Side-chain replacements in a nanobody against an Actinomycetota transcriptional repressor

The target was a transcriptional repressor from Actinomycetota, possibly a single domain of it. The modelled binding site was mostly helical.

Target sequence: MTTGSRGPEKRRNSSRRNLILEHLQGVDRFLSSQEIHKQMKSRGESLGLATVYRQLEILVDEGHLDSIVSPQGEKLFRHCGVDESHHHHIICRKCGMTRQIEISEVEEMAELAAKRYKFTEVTHNLEIFGLCEKCS

Starting nanobody: QVQLQESGGGLVQAGGSLRLSCAASGSIFNILALGWYRQAPGKLRELVAAIIGGGIIDYADSVKGRFTISRDNAKNTVYLQMNSLKAEDTAVYYCNAFIQQGYRTEDYWGQGTQVTVSS

Backbone model:
Amino acid sequence: MTTGSRGPEKRRNSSRRNLILEHLQGVDRFLSSQEIHKQMKSRGESLGLATVYRQLEILVDEGHLDSIVSPQGEKLFRHCGVDESHHHHIICRKCGMTRQIEISEVEEMAELAAKRYKFTEVTHNLEIFGLCEKCS
Amino acid sequence: QVQLQESGGGLVQAGGSLRLSCAASGSIFNILALGWYRQAPGKLRELVAAIIGGGIIDYADSVKGRFTISRDNAKNTVYLQMNSLKAEDTAVYYCNAFIQQGYRTEDYWGQGTQVTVSS
């Protein structure tokens, strides 16, 4: 068994993690790992795609990023806000522009389904994909 | 749990070739990435090559054009074909599996296999 997180490697991984998080804090939209990698590379960062992807998944696990799956099956990532406890999004499938939406009918449907089928502790996901005004 | 077993390392002359294999066994459910890292004495472990979600392949710049990573999904095995080997490729090579286990991600590492390139 090998450990890769002691001393210098741990500092390197923390620095990489912080670079990616800081980048996404400045970009308020859902982006693929390839898009994020391209943006960071254009800023002069030398991180490889596999490194970016790995850090994105870790940041999701730690609660710093949201991830969703696009209709095409592509995983997309976005920085979490301070109050991102239960939100739905409408997302431009072309440019990634994202707005938080509130759809109370979805919450009601989830509650009704839970009662009807006698489930507890239910959760749900809803994201809406379309084209924003600029990309229409 | 996931177990990784590397093989194929050894001593080779500069300009030569080696093929590394890494067989994964155990609870291999949602593999996010499979790859090879290496560590030379006194240096940090570095990525060599990885296959990430959707089959996208990433290589370290120092090995592009010389190394090829591939995967046999039926055997849960990842390979690293190393051609045109140089002295600076001398390192312990580690297989890595980055796996989604339910809601958490986890890393698994092999014991490592030594590659030594002589002049």
């Amino acid at each position: 068994m090998t450990t890769g997180s002691r001393g210098p490697e741990k500092r390197r991984n923390s620095s990489r993690r912080n670079l990616i998080l800081e980048h996404l804090q400045g970009v308020d939209r859902f982006l693929s790992s390839q898009e994020i990698h391209k943006q960071m590379k254009s800023r002069g960062e030398s991180l490889g795609l596999a490194t970016v992807y790995r850090q994105l998944e870790i940041l999701v696990d730690e609660g710093h990023l949201d991830s969703i799956v696009s209709p095409q099956g592509e995983k997309l990532f976005r920085h979490c806000g301070v109050d991102e406890s239960h939100h739905h999004h409408i997302i431009c499938r072309k440019c990634g522009m994202t707005r938080q939406i509130e759809i109370s009918e979805v919450e009601e449907m989830a509650e009704l389904a839970a009662k009807r089928y006698k489930f507890t502790e239910v959760t749900h996901n809803l994201e809406i994909f379309g084209l924003c005004e600029k990309c229409s | 749990q996931v177990q990784l077993q590397e093989s194929g390392g050894g001593l080779v002359q500069a300009g030569g070739s080696l093929r590394l294999s890494c067989a994964a066994s155990g609870s291999i459910f949602n593999i996010l990435a499979l790859g090879w890292y290496r560590q030379a004495p006194g240096k940090l472990r570095e990525l060599v090559a990885a296959i990430i979600g959707g089959g996208i392949i990433d290589y370290a710049d120092s090995v592009k054009g010389r190394f090829t990573i591939s995967r046999d999904n039926a055997k849960n095995t990842v390979y690293l074909q190393m051609n045109s080997l140089k002295a600076e490729d001398t390192a312990v090579y580690y297989c890595n599996a980055f796996i989604q286990q339910g809601y958490r991600t986890e890393d698994y590492w092999g014991q490592g296999t030594q590659v030594t390139v002589s002049s």

Residues were numbered sequentially along each chain, without an antibody scheme. The site centred on target Leu49, Ala50, Tyr53, Arg54 and Glu57, with further contacts at Gln34, Pro8, Glu9 and Arg12. All structures and binding effects were computed, and only experiments could confirm them. Each round was compared with the parent, the best design up to that point.

1. The CDR3 replacement p.Gln100Arg was predicted to bind better. Gln100 had only grazed target Glu57 and Lys75, whereas arginine formed a salt bridge with Glu57 and a hydrogen bond to its backbone. These apparently outweighed the nearby positive charge of Lys75. Binder Tyr37 also gained a hydrogen bond to target Arg54, and binder Thr105 settled against Glu57. The variant became the parent.

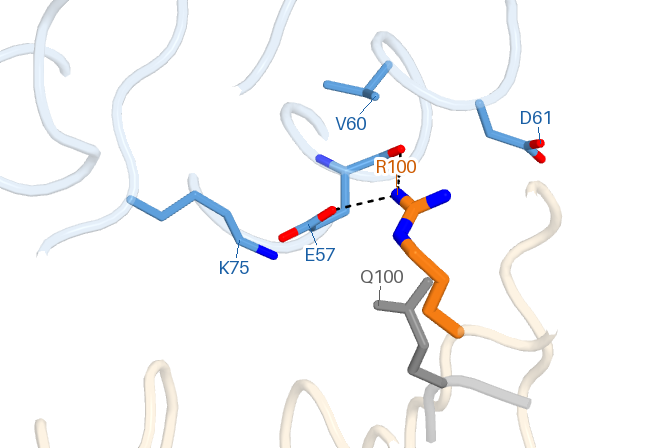
The replacement p.Gln100Arg, with the old side chain in gray, the new one in orange, and target Glu57, Val60, Asp61 and Lys75 in blue. Each close-up shows one of several predicted models, with close polar atoms joined by dashes; the description keeps to bonds found in a majority of the models.

2. The calculation favored p.Gly53Asp, in CDR2. Glycine, lacking a side chain, had scarcely reached target Tyr53, while aspartate rested against it. Binder Arg100 also no longer sat close to target Lys75. Added contact and reduced repulsion may both have helped, and Asp53 was carried forward.

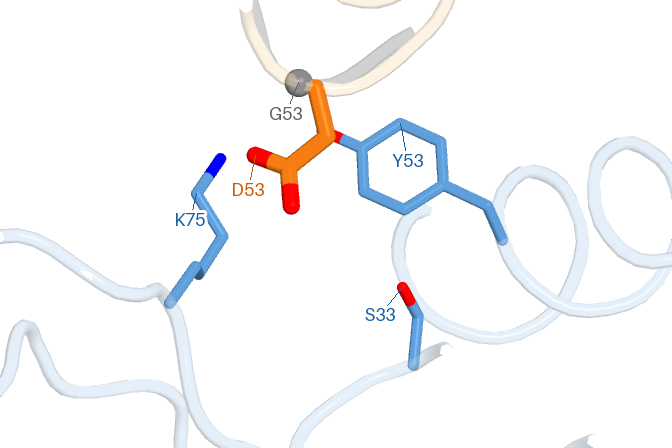
The replacement p.Gly53Asp beside target Ser33, Tyr53 and Lys75.

3. Also in CDR2, p.Asp58Ile was computed to be strongly unfavorable. Aspartate had hydrogen-bonded to the backbone of target Leu49 and Ala50. Isoleucine still touched both residues, but its hydrocarbon side chain could accept no hydrogen bonds, a likely cause of the drop. Framework contacts with target Pro8, Glu9 and Arg12 were lost too, and new bonds to target Ser33 and Asp61 did not compensate. Asp58 stayed.

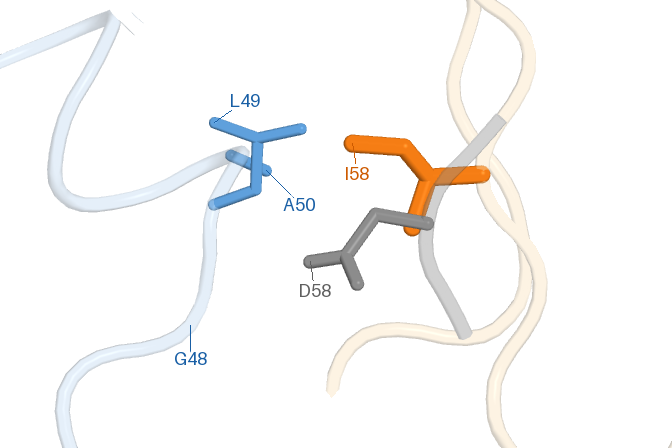
The replacement p.Asp58Ile with target Gly48, Leu49 and Ala50.

4. With p.Leu32Glu in CDR1, the nanobody was predicted to bind worse. Leucine had lain against target Tyr53 and Glu57. Glutamate gained a hydrogen bond to Tyr53 and a salt bridge with target Lys75, but brought a negative charge close to Glu57. Among other shifts, binder Arg100 lost its bond to the Glu57 backbone. Repulsion and lost packing probably cost more than the new bonds returned, and the parent was kept.

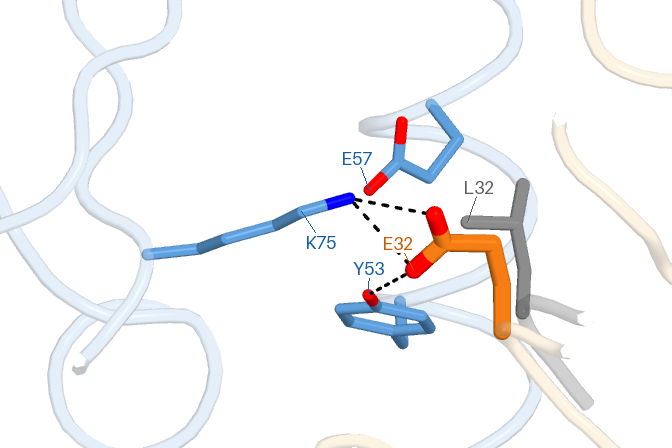
The replacement p.Leu32Glu among target Tyr53, Glu57 and Lys75.

5. The CDR3 replacement p.Phe98Tyr was heavily disfavored by the calculation. Phenylalanine had nestled against target Arg54, Glu57 and Ile58. The variant gave no reliable binding arrangement, so its contacts could not be read. The added hydroxyl may have lacked room or a polar partner. Phe98 was retained.

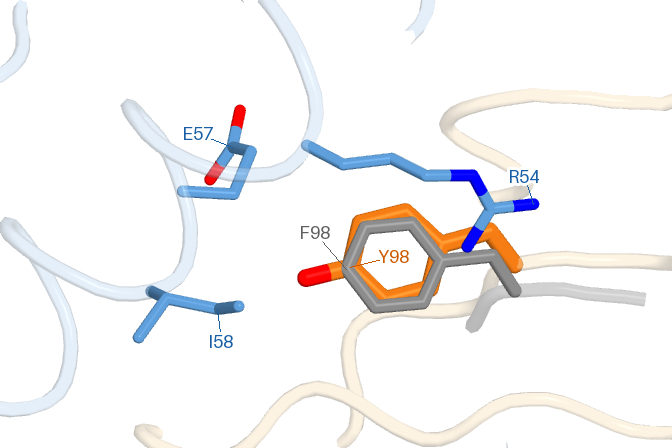
The replacement p.Phe98Tyr with target Arg54, Glu57 and Ile58.

6. Back in CDR1, p.Leu32Thr was computed to be unfavorable. The shorter threonine kept leucine's contact with target Tyr53 but lost that with Glu57, and new CDR3 contacts with target Val60 and Asp61 did not make up the difference. Together with round 4, this suggested that leucine's nonpolar reach mattered. Leu32 remained.

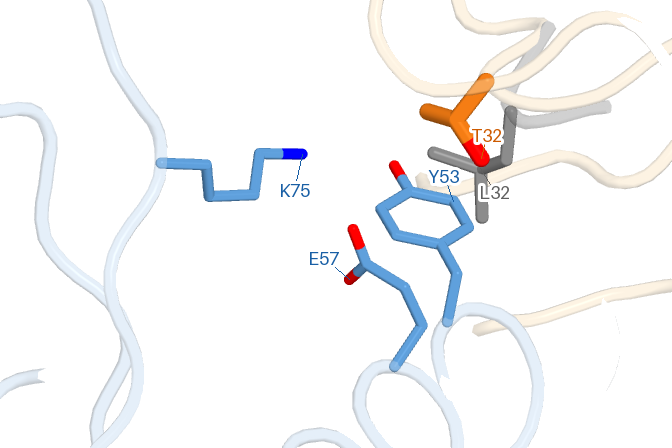
The replacement p.Leu32Thr near target Tyr53, Glu57 and Lys75.

7. The pair p.Ala33Ile in CDR1 and p.Tyr103Gly in CDR3 was predicted to bind better. Ala33 had made no lasting contact, whereas isoleucine reached target Tyr53 and Arg54. Position 103 only brushed target Asp61 before and after. Binder Asp53 gained a hydrogen bond to target Tyr53, and binder Arg100 a salt bridge with Asp61. Fuller packing was a plausible contributor, but neither replacement was tested alone. Both entered the parent.

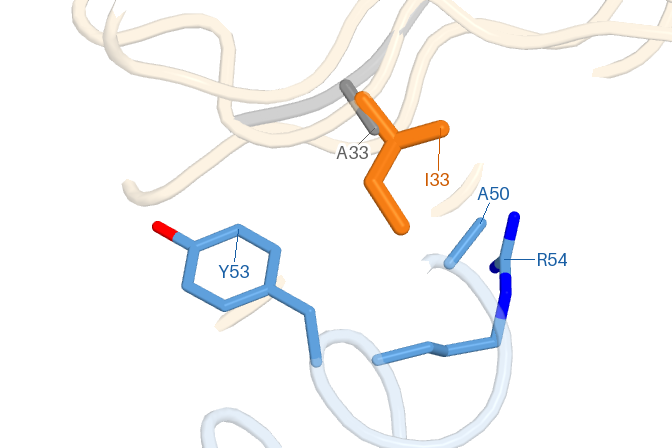
The replacement p.Ala33Ile with target Ala50, Tyr53 and Arg54.

8. The calculation strongly disfavored p.Asp58Arg in CDR2. The variant could not be placed on the target with confidence. Arginine, long and positive, was presumably unable to reproduce the hydrogen bonds that aspartate accepted from the backbone of target Leu49 and Ala50, a deficit shared with isoleucine. The parent stood.

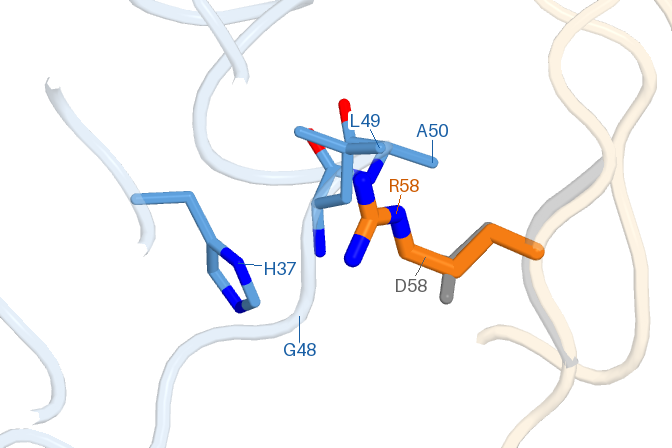
The p.Asp58Arg variant laid onto the parent's pose, with target His37, Gly48, Leu49 and Ala50.

9. The CDR2 replacement p.Ile56Met was computed to be about neutral. Isoleucine had leaned on target Gln34, and the longer, flexible methionine also reached Leu49. The extra contact brought no clear benefit, so Ile56 was kept.

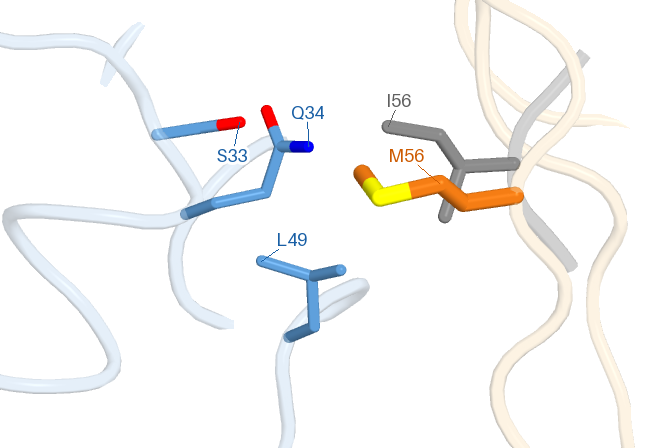
The replacement p.Ile56Met beside target Ser33, Gln34 and Leu49.

10. Together, p.Leu32Ile and p.Ile33Asp in CDR1 gave a design predicted to bind far worse. Ile32 preserved the contacts with target Tyr53 and Glu57, while Asp33 traded packing against Tyr53 and Arg54 for a salt bridge with Arg54. Binder Asp53 lost its hydrogen bond to Tyr53 and a salt bridge it had with target Lys75, and binder Leu47 left target Ala50. Burying a carboxylate may have been costly, though the two replacements could not be separated. Neither was kept.

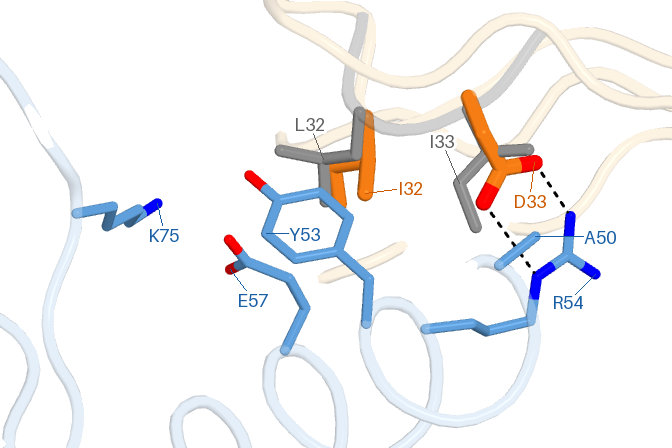
The replacements p.Leu32Ile and p.Ile33Asp with target Ala50, Tyr53, Arg54, Glu57 and Lys75.

11. In CDR3, p.Asp107Gly was disfavored by the calculation. Aspartate had formed a salt bridge with target Arg54, whereas glycine made no persistent contact. The hydrogen bond from binder Asp53 to target Tyr53 also disappeared. Depriving Arg54 of its countercharge was the simplest explanation, and Asp107 stayed.

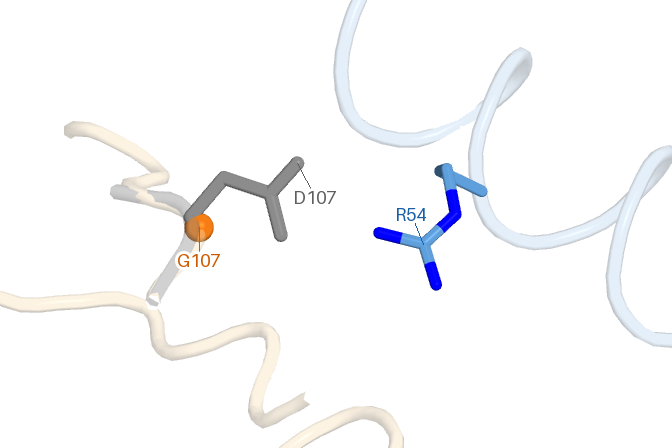
The replacement p.Asp107Gly with target Arg54.

12. Predicted binding was essentially unchanged by p.Ile33Leu in CDR1. Leucine only skimmed target Ala50 and Arg54, where isoleucine had pressed against Tyr53 and Arg54. Binder Asp53 lost its hydrogen bond to Tyr53, and binder Arg100 its salt bridge with target Asp61. The contacts did not explain why these losses were tolerated. The parent kept Ile33.

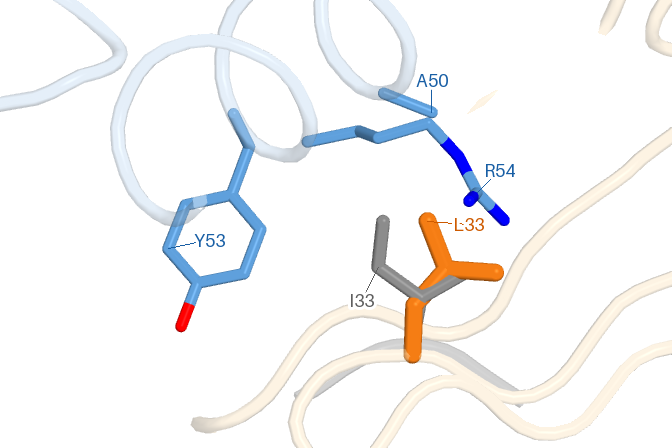
The replacement p.Ile33Leu near target Ala50, Tyr53 and Arg54.

13. The CDR3 replacement p.Thr105Arg was computed to be unfavorable. Threonine had rested on target Glu57 and Asp61. Arginine kept those contacts, added salt bridges to both and hydrogen-bonded to the Glu57 backbone, but binder Arg100 lost its bridge to Asp61. The two arginines may have competed for the same acidic patch. Thr105 was retained.

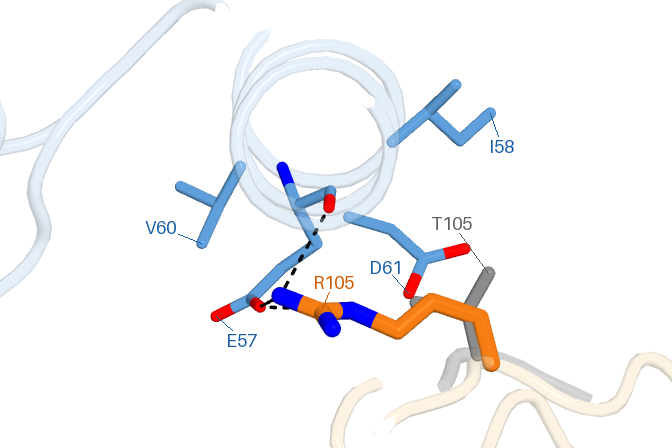
The replacement p.Thr105Arg with target Glu57, Ile58, Val60 and Asp61.

14. The calculation was largely indifferent to p.Ile56Tyr in CDR2. Tyrosine maintained the contact with target Gln34, added a hydrogen bond to it and reached Leu49. As with methionine, more contact gave no clear gain, suggesting a tolerant position. Ile56 remained.

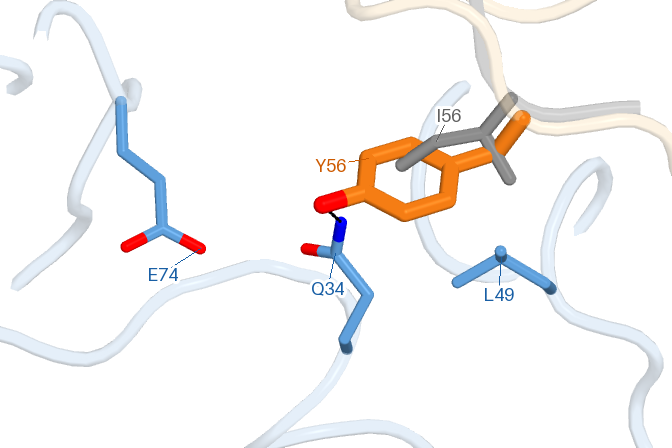
The replacement p.Ile56Tyr beside target Gln34, Leu49 and Glu74.

15. The CDR1 variant p.Ile33His was predicted to bind worse. Histidine gave up isoleucine's packing against target Tyr53 and Arg54, making only glancing contact with Ala50 and Arg54. Leucine had done likewise without penalty, so histidine's polarity or ring shape was a likelier cause than lost contact alone. The replacement was dropped.

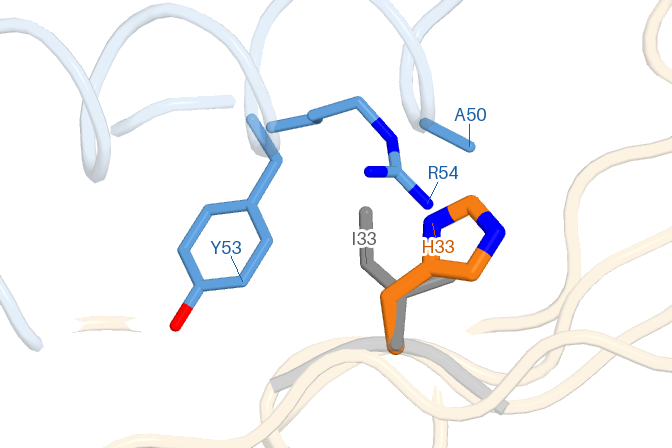
The replacement p.Ile33His with target Ala50, Tyr53 and Arg54.

The best design came from round 7 and carried p.Ala33Ile, p.Gly53Asp, p.Gln100Arg and p.Tyr103Gly. It was predicted to bind far better than the starting nanobody, and its interface was modelled with confidence.

Final nanobody: QVQLQESGGGLVQAGGSLRLSCAASGSIFNILILGWYRQAPGKLRELVAAIIDGGIIDYADSVKGRFTISRDNAKNTVYLQMNSLKAEDTAVYYCNAFIRQGGRTEDYWGQGTQVTVSS

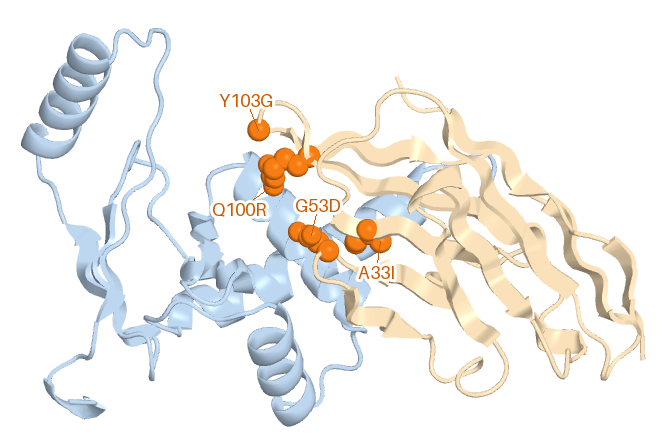
The whole final complex, with the target in pale blue, the binder in pale orange and the side chains that differ from the start as orange spheres.

Overall, the predictions favored nonpolar packing along the target helix bearing Tyr53, Arg54 and Glu57, supplied by binder Leu32, Phe98 and isoleucine or leucine at position 33. Around it they favored specific charged binder residues: Asp58 for the backbone of target Leu49 and Ala50, Asp107 for Arg54, Asp53 for Tyr53 and Lys75, and Arg100 for Glu57 and Asp61. Binder position 56 accepted isoleucine, methionine or tyrosine. Binder Tyr37, Leu44, Arg45, Leu47, Ile52 and Asn96 also lined the interface but were never varied.

The predictions argued most strongly against isoleucine or arginine at 58, tyrosine at 98, and Ile32 paired with Asp33. They also disfavored glutamate or threonine at 32, histidine at 33, glycine at 107 and another arginine at 105. New salt bridges were no guarantee of better predicted binding when they displaced existing packing or charge pairs.